# A nanobody on the strands of a DUF3224 domain

The surface this binder covers is a set of strands rich in aromatic side chains, bordered by loops. It belongs to a DUF3224 domain-containing protein from Eurotiales, and the binder is a nanobody of 114 residues. Every structure and binding outcome here comes from computation, and none from measurement.

Target sequence, possibly one domain of the protein: MALDGLNASVTSSYQMIYLPAGPDFEKDGSAVFVFTDLVESEDFEGRKGSFMTQGTGKFDATTYRVEGTFEIVPRSGKGDLGELFKEGGNGSFSSDGSNPSQVNYRFVLP

Starting binder: QVQLQESGGGLVQAGGSLRLSCAASGSIFSSAGMGWYRQAPGKQREFVAISDDTTTTYAGSVKGRFTISRDNAKNTVYLQMNSLEPEDTAVYYCNVLQPPSLYWGQGTQVTVSA

Numbering is sequential along each chain and follows no antibody scheme. Replacements are always in the binder, whose three variable loops are CDR1, CDR2 and CDR3. The starting design is the first running best, and a variant's replacements are kept only if it is predicted to bind better.

## The three loops against the strands

Is the variant with I50D and P99V predicted to bind better or worse than the running best?

Result: Far worse, in the prediction. Binder I50 in CDR2 rests on target Y18, and binder P99 in CDR3 lies against target Y14, M16 and F33. The variant finds no reliable placement. A charged aspartate is plausibly a poor partner for the Y18 ring, but either replacement could be responsible.

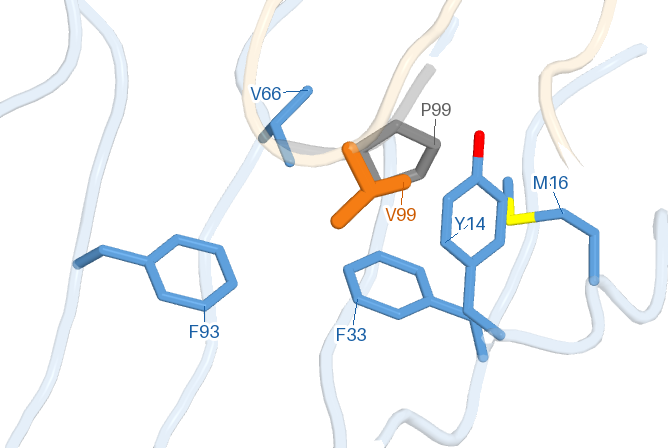
P99V near target Y14, M16 and F33, with the old side chain gray, the new one orange and target residues blue. Only one of the repeated predictions is pictured each time, with dashes for its possible hydrogen bonds; the description keeps to bonds found in a majority of the models.

Following G33R and Y103N, how does predicted binding compare with the running best?

Result: It is much weaker. Binder G33 in CDR1 only grazes target Y18, and binder Y103 in CDR3 makes no lasting contact. No dependable complex emerges, perhaps because a long arginine cannot fit where glycine has no side chain.

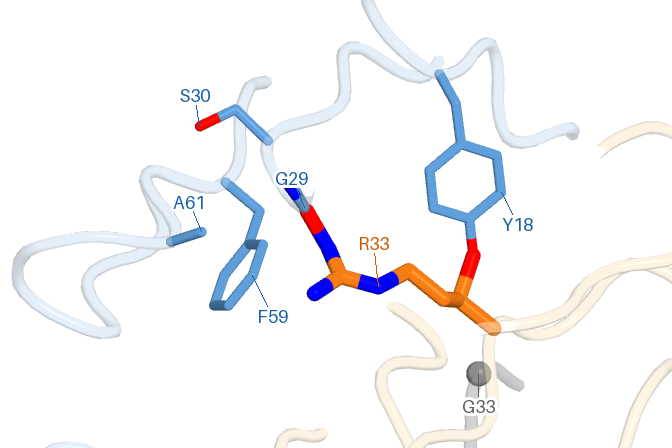
G33R near target Y18, G29 and F59.

Are A32G and Y103M likely to make the binder stickier?

Result: No, likely less sticky. Binder A32 in CDR1 brushes target Y14, and the glycine gains a backbone hydrogen bond to it. Position 103 has no steady contact before or after. The contacts do not explain the decline.

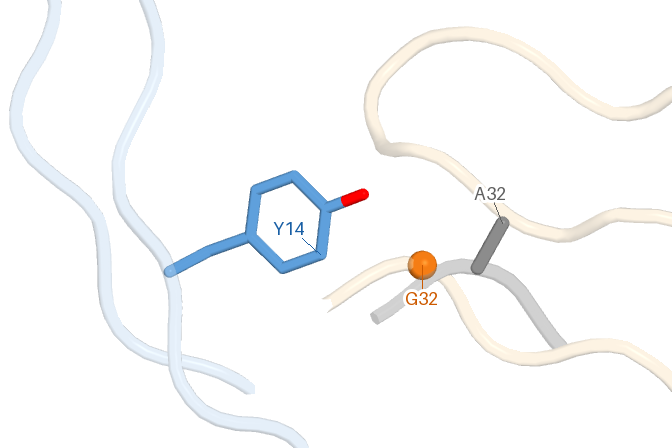
A32G beside target Y14.

## CDR3 and the hydrophobic patch

Does the variant with F29N, S31D, L97N and P100S bind better or worse in the prediction?

Result: Predicted binding drops sharply. In CDR1, binder F29 leans on target S12 and Y14, and S31 skims Y14. In CDR3, L97 meets target M16 and F59, and P100 meets target F93 and V103. The variant cannot be placed with confidence. Polar side chains facing these greasy CDR3 partners are a plausible cause, though none is tested alone.

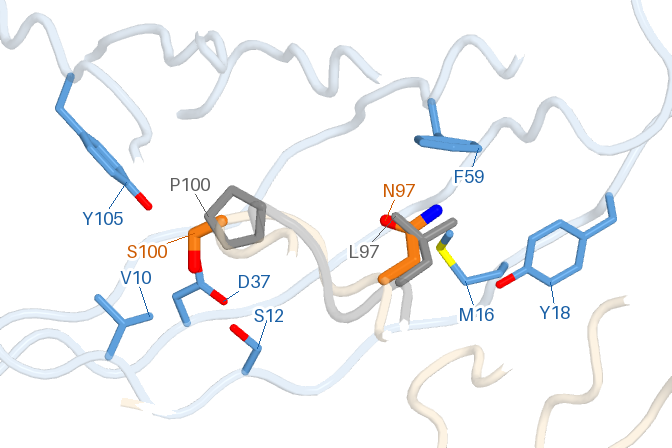
P100S and L97N, with target M16, F59 and Y105.

With T54H, L97H, Q98H and L102V, how does the binder compare?

Result: It is predicted to bind far worse. Binder T54 in CDR2 scarcely reaches target Q15. In CDR3, L97 covers target M16 and F59, Q98 lies on target Y14, and L102 on target F59 and Y64. The modelled complex becomes uncertain. Histidine may be too polar for position 97, but the changes cannot be separated.

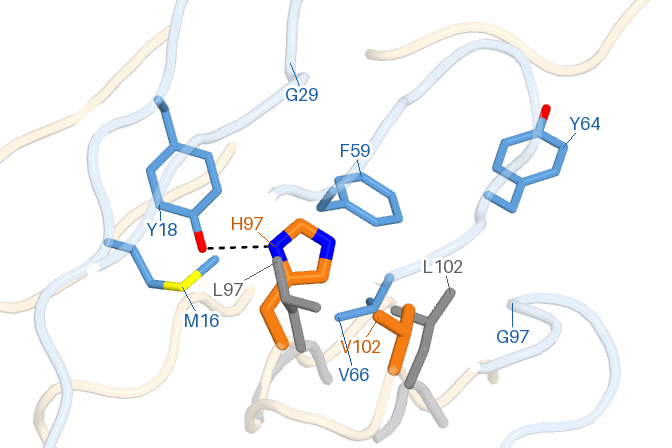
L97H and L102V, with target M16, F59 and Y64.

Are I50V and P100Q likely to strengthen binding?

Result: No, it is likely much weaker. Valine shortens the binder side chain on target Y18, while glutamine puts a flexible, polar group where proline meets target F93 and V103. No convincing arrangement results, and losing the proline's rigid ring may contribute.

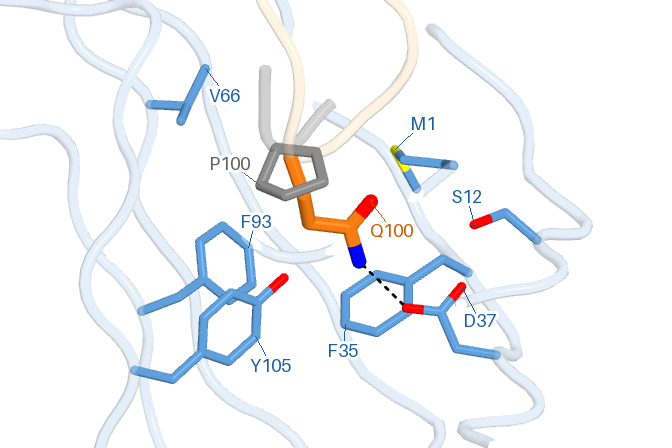
P100Q near target F35, F93 and Y105.

## CDR2 beside target Y18, with CDR3 and CDR1

Is the variant with T57Q and P99I expected to bind better or worse?

Result: Neither, predicted binding is about the same. Binder position 57 in CDR2 leaves target K27, settles on target Y18 and hydrogen-bonds to the backbone of target L19. I99 keeps the proline's partners, target Y14, M16 and F33, and adds V66.

Elsewhere, binder A59 and G60 reach target D28, while binder D52 loses its hydrogen bond to target Y18. Gains and losses may cancel, and the starting design stays.

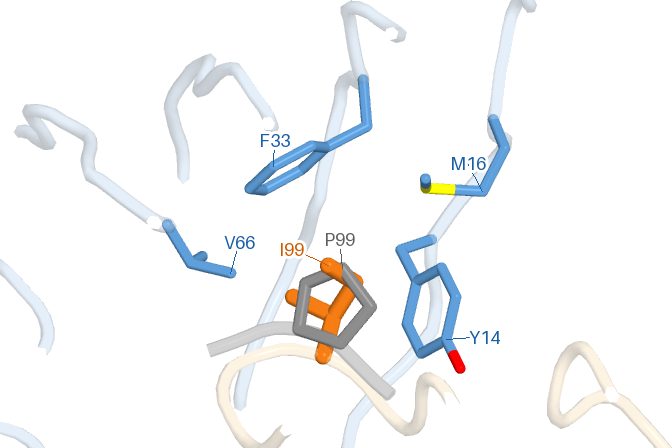
P99I among target Y14, M16, F33 and V66.

Following I50F and P100L, where does the binder stand?

Result: Its predicted binding is far poorer. Both side chains grow, one facing target Y18 and the other target F93 and V103, and no trustworthy complex is found. Both remain hydrophobic, which suggests that size or loop shape also matters.

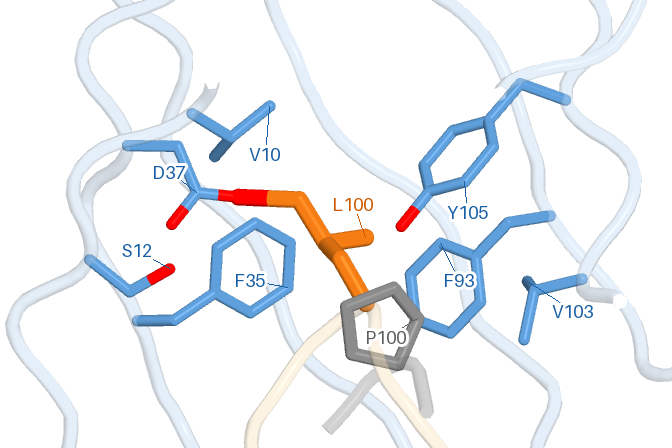
P100L near target F93, V103 and Y105.

Are F29L and G33R likely to make the binder stickier?

Result: No, likely far less sticky. Leucine replaces the binder ring on target S12 and Y14, and arginine again fills the glycine position near target Y18. The placement is unreliable. G33R is shared by two such variants, making crowding a reasonable suspicion.

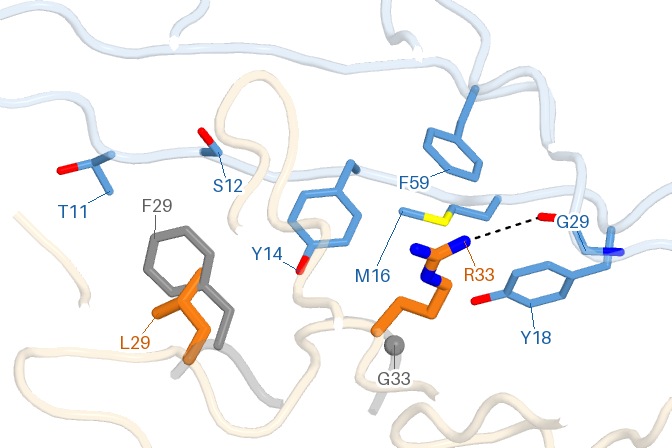
G33R and F29L, with target S12, Y14 and Y18.

Does the variant with S31D, Y58E, P99R and L102Y bind better or worse in the prediction?

Result: Much worse, as computed. Binder S31 and Y58 (CDR2) only brush target Y14 and K27 respectively, whereas P99 and L102 sit against the hydrophobic patch. The variant has no well-defined placement. Burying arginine's charge among target Y14, M16 and F33 would probably be costly, though the other replacements may contribute.

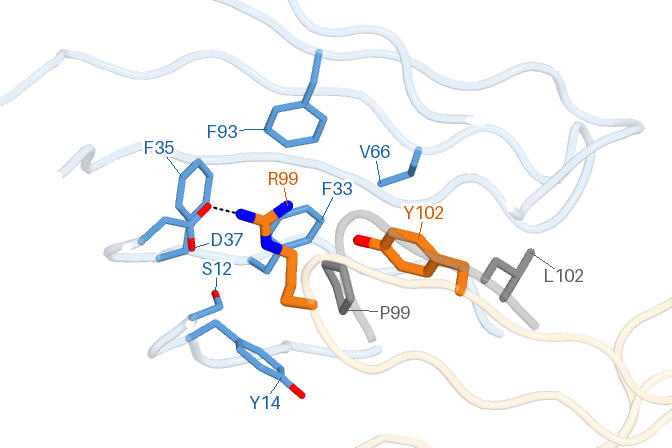
P99R and L102Y, with target Y14, F33 and V66.

After Y58Q and L97F, how does the binder compare?

Result: It is predicted to bind worse. F97 keeps the leucine's contacts with target M16 and F59 and adds F33 and V66, while binder position 58 loses its faint touch on target K27.

Binder Q44 and R45 gain hydrogen bonds to that lysine, but binder F47 and T57 leave it, and D52 loses its bond to target Y18. These shifts may outweigh the extra packing, so the ring itself cannot be blamed.

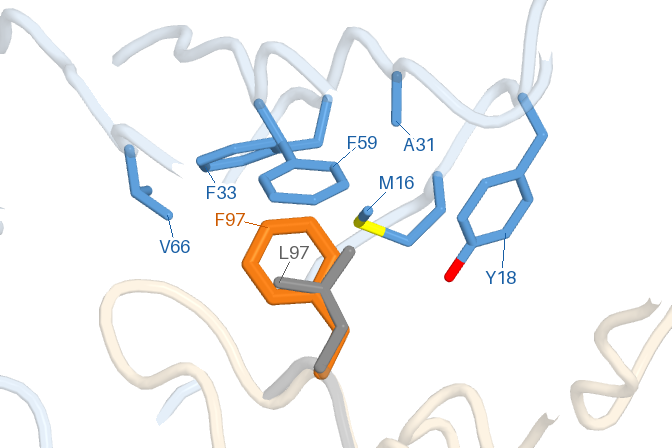
L97F among target M16, F33, F59 and V66.

Are Y58R and P99N likely to tighten binding?

Result: No, it is likely far looser. Arginine puts a positive charge near target K27, and asparagine offers a polar amide to target Y14, M16 and F33. Either mismatch could explain why no credible complex appears.

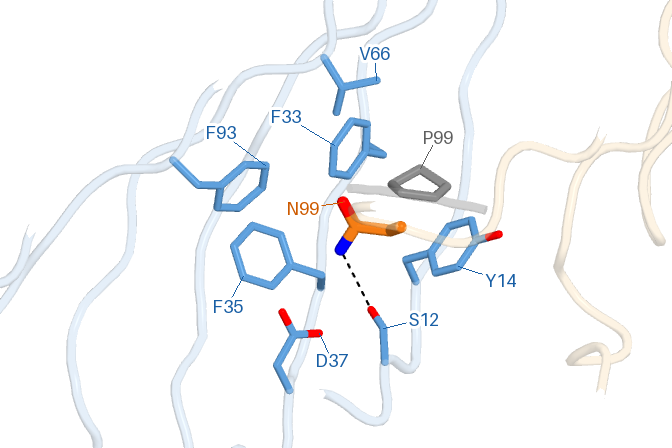
P99N near target Y14, F33 and V66.

## The rim and center of the interface

Is the variant with F29D and L102V predicted to bind better or worse?

Result: Better; predicted binding improves, and this becomes the running best. Binder D29 only grazes target S12 and Y14, where phenylalanine rested. V102 keeps target F59 but lets go of Y64.

Binder G60 gains a backbone hydrogen bond to target D28, while binder D52 loses its bond to target Y18 and framework packing on target K27 and Y64 thins. These mostly reduced contacts do not explain the gain.

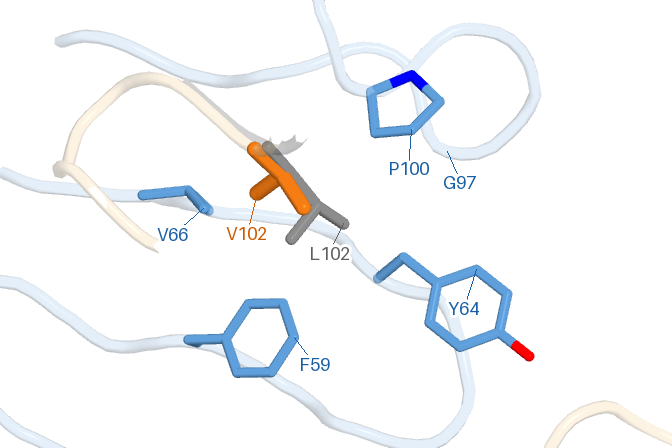
L102V near target F59, Y64 and V66.

Following D52L and L97K, how does the binder compare with the running best?

Result: It is predicted to bind far more weakly. Binder D52 in CDR2 now sits at the fringe of target M16 and Y18, while L97 lies on target M16 and F59. The variant has no dependable placement, plausibly because lysine brings a charge into that nonpolar site.

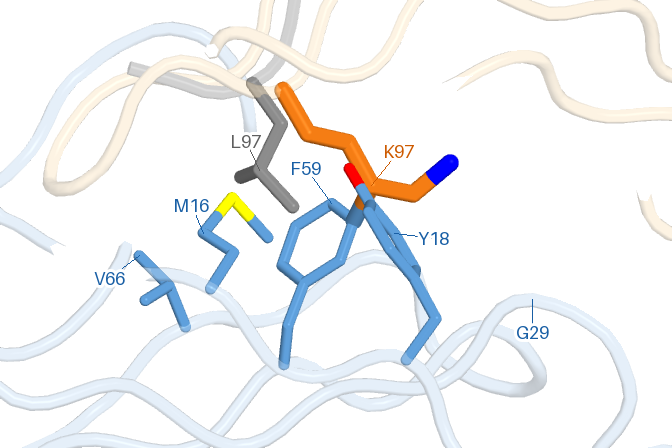
L97K near target M16, F59 and V66.

Are L97Y and P100L likely to make the binder stickier?

Result: No, likely much less sticky. Tyrosine brings a hydroxyl toward target M16 and F59, and leucine removes the proline facing target F93 and V103. The complex is again uncertain. Since P100L also appears in an earlier steep decline, the tyrosine's own effect is unclear.

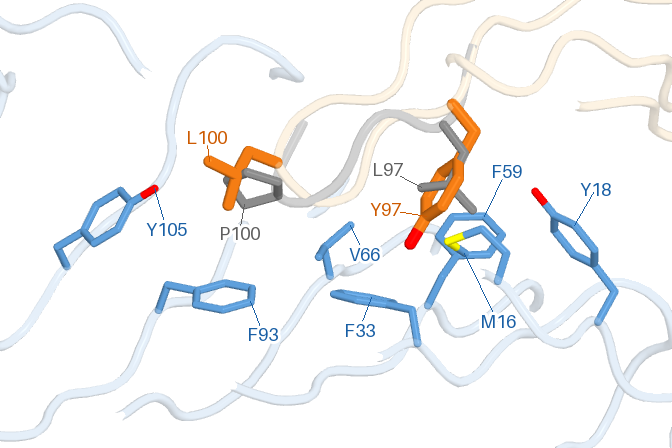
P100L and L97Y, with target M16, F59 and F93.

Is the variant with D52N and T57Y expected to bind better or worse?

Result: Predicted binding improves, and both replacements join the running best. Binder N52 hydrogen-bonds to the backbone of target M16, which aspartate only skimmed. Binder position 57 moves from target Y18 to lie on L19 and P20 and hydrogen-bond to target D28.

Binder Y37 gains a bond to the backbone of target G29, though binder G60 loses its bond to target D28. An amide able to donate a hydrogen bond and a longer-reaching ring may both help.

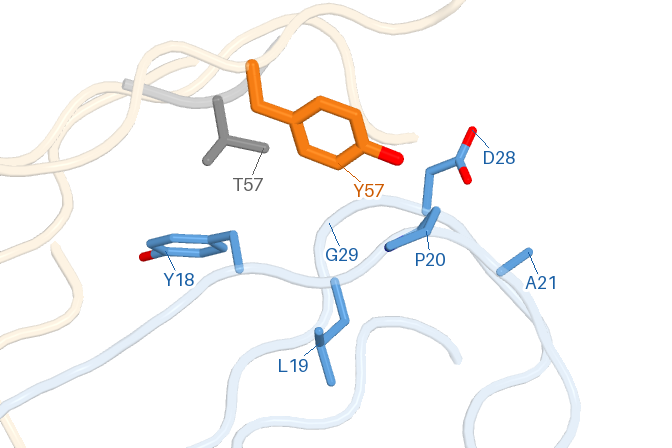
T57Y near target Y18, L19, P20 and D28.

With S31N, D53G, L97F and S101V, where does the binder stand?

Result: It is predicted to bind better and becomes the running best. Binder N31 stays on target Y14 and adds a hydrogen bond to its backbone. F97 keeps target M16 and F59, trading Y18 for F33 and V66. Binder position 53 in CDR2 has no steady contact either way, and position 101 in CDR3 still only brushes the target.

Binder D29 now rests on target Y14, A32 loses its backbone bond there, and Y57 shifts from target P20 and D28 to Y18. Fuller hydrophobic packing may help, but L97F also appears in a weaker variant and cannot take sole credit.

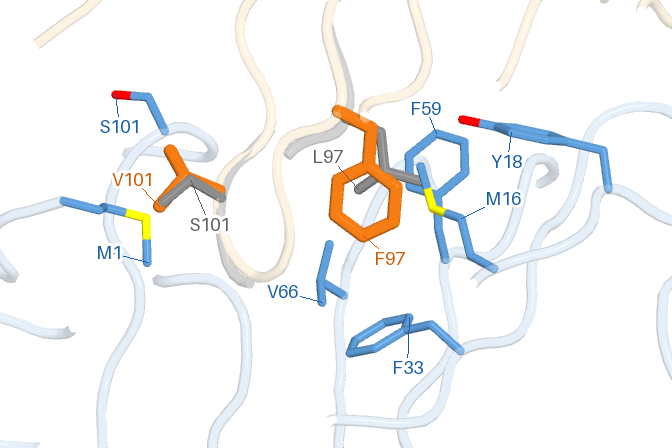
L97F and S101V, with target M1, M16, F33, F59 and V66.

Are D29L, Y57W, P99M and P100H likely to strengthen binding?

Result: No, it is likely far weaker. Binder L29 still touches target Y14 but lacks the aspartate's hydrogen bond. W57 keeps target Y18, bonds to its backbone and adds target I17.

M99 leaves target Y14, M16 and F33 for V10 and S12. H100 keeps target F93 but swaps M1 and V103 for F35 and a hydrogen bond to D37. Binder F97 also loses target F59. Removing both prolines may pull CDR3 off its patch.

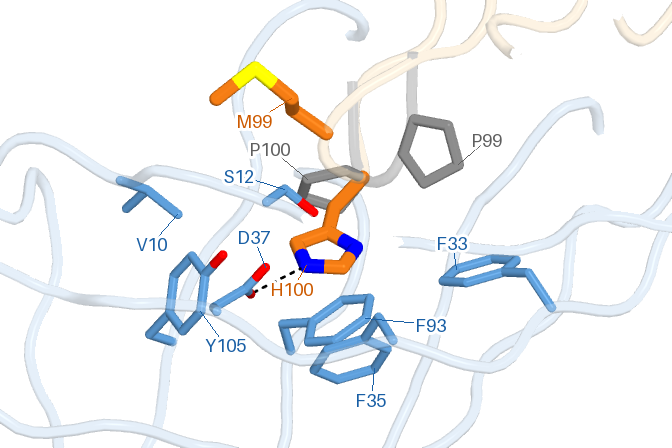
P100H and P99M, with target V10, S12, F35, D37 and F93.

## What this target wants from a binder

The best design overall carries F29D, S31N, D52N, D53G, T57Y, L97F, S101V and L102V. It is predicted to bind far better than the start, with a confidently modelled interface.

Final binder: QVQLQESGGGLVQAGGSLRLSCAASGSIDSNAGMGWYRQAPGKQREFVAISNGTTTYYAGSVKGRFTISRDNAKNTVYLQMNSLEPEDTAVYYCNVFQPPVVYWGQGTQVTVSA

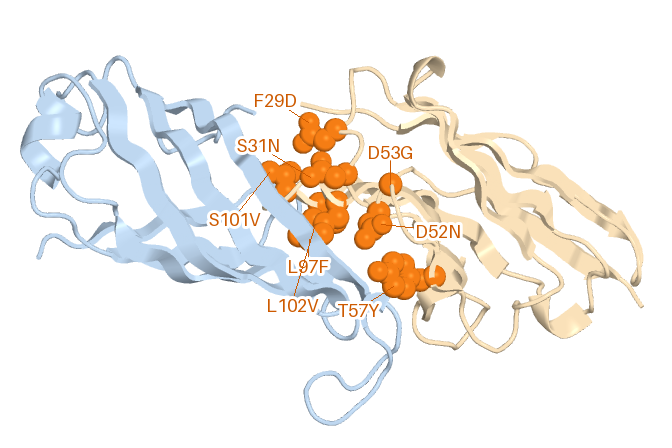
The whole final complex, with the target pale blue, the binder pale orange and side chains that differ from the start as orange spheres.

The predictions favor a hydrophobic CDR3: binder F97 on target M16, F33, F59 and V66, P99 on target Y14, M16 and F33, P100 on target M1, F93 and V103, and V102 on target F59. Isoleucine appears tolerable at 99.

Around this core they favor short polar side chains, with binder D29 and N31 bonding to target Y14 and N52 to the backbone of target M16. Binder I50 and Y57 cover target Y18. In the framework, Y37, R45 and W104 rest on target Y64, while Q44, R45 and F47 engage the target loop around K27 and D28.

The predictions argue against polar or charged side chains at binder 97 and 99, arginine at 33, and replacing I50 or P100. Every variant combines replacements, so these preferences are inferences, and added contacts alone do not guarantee better predicted binding.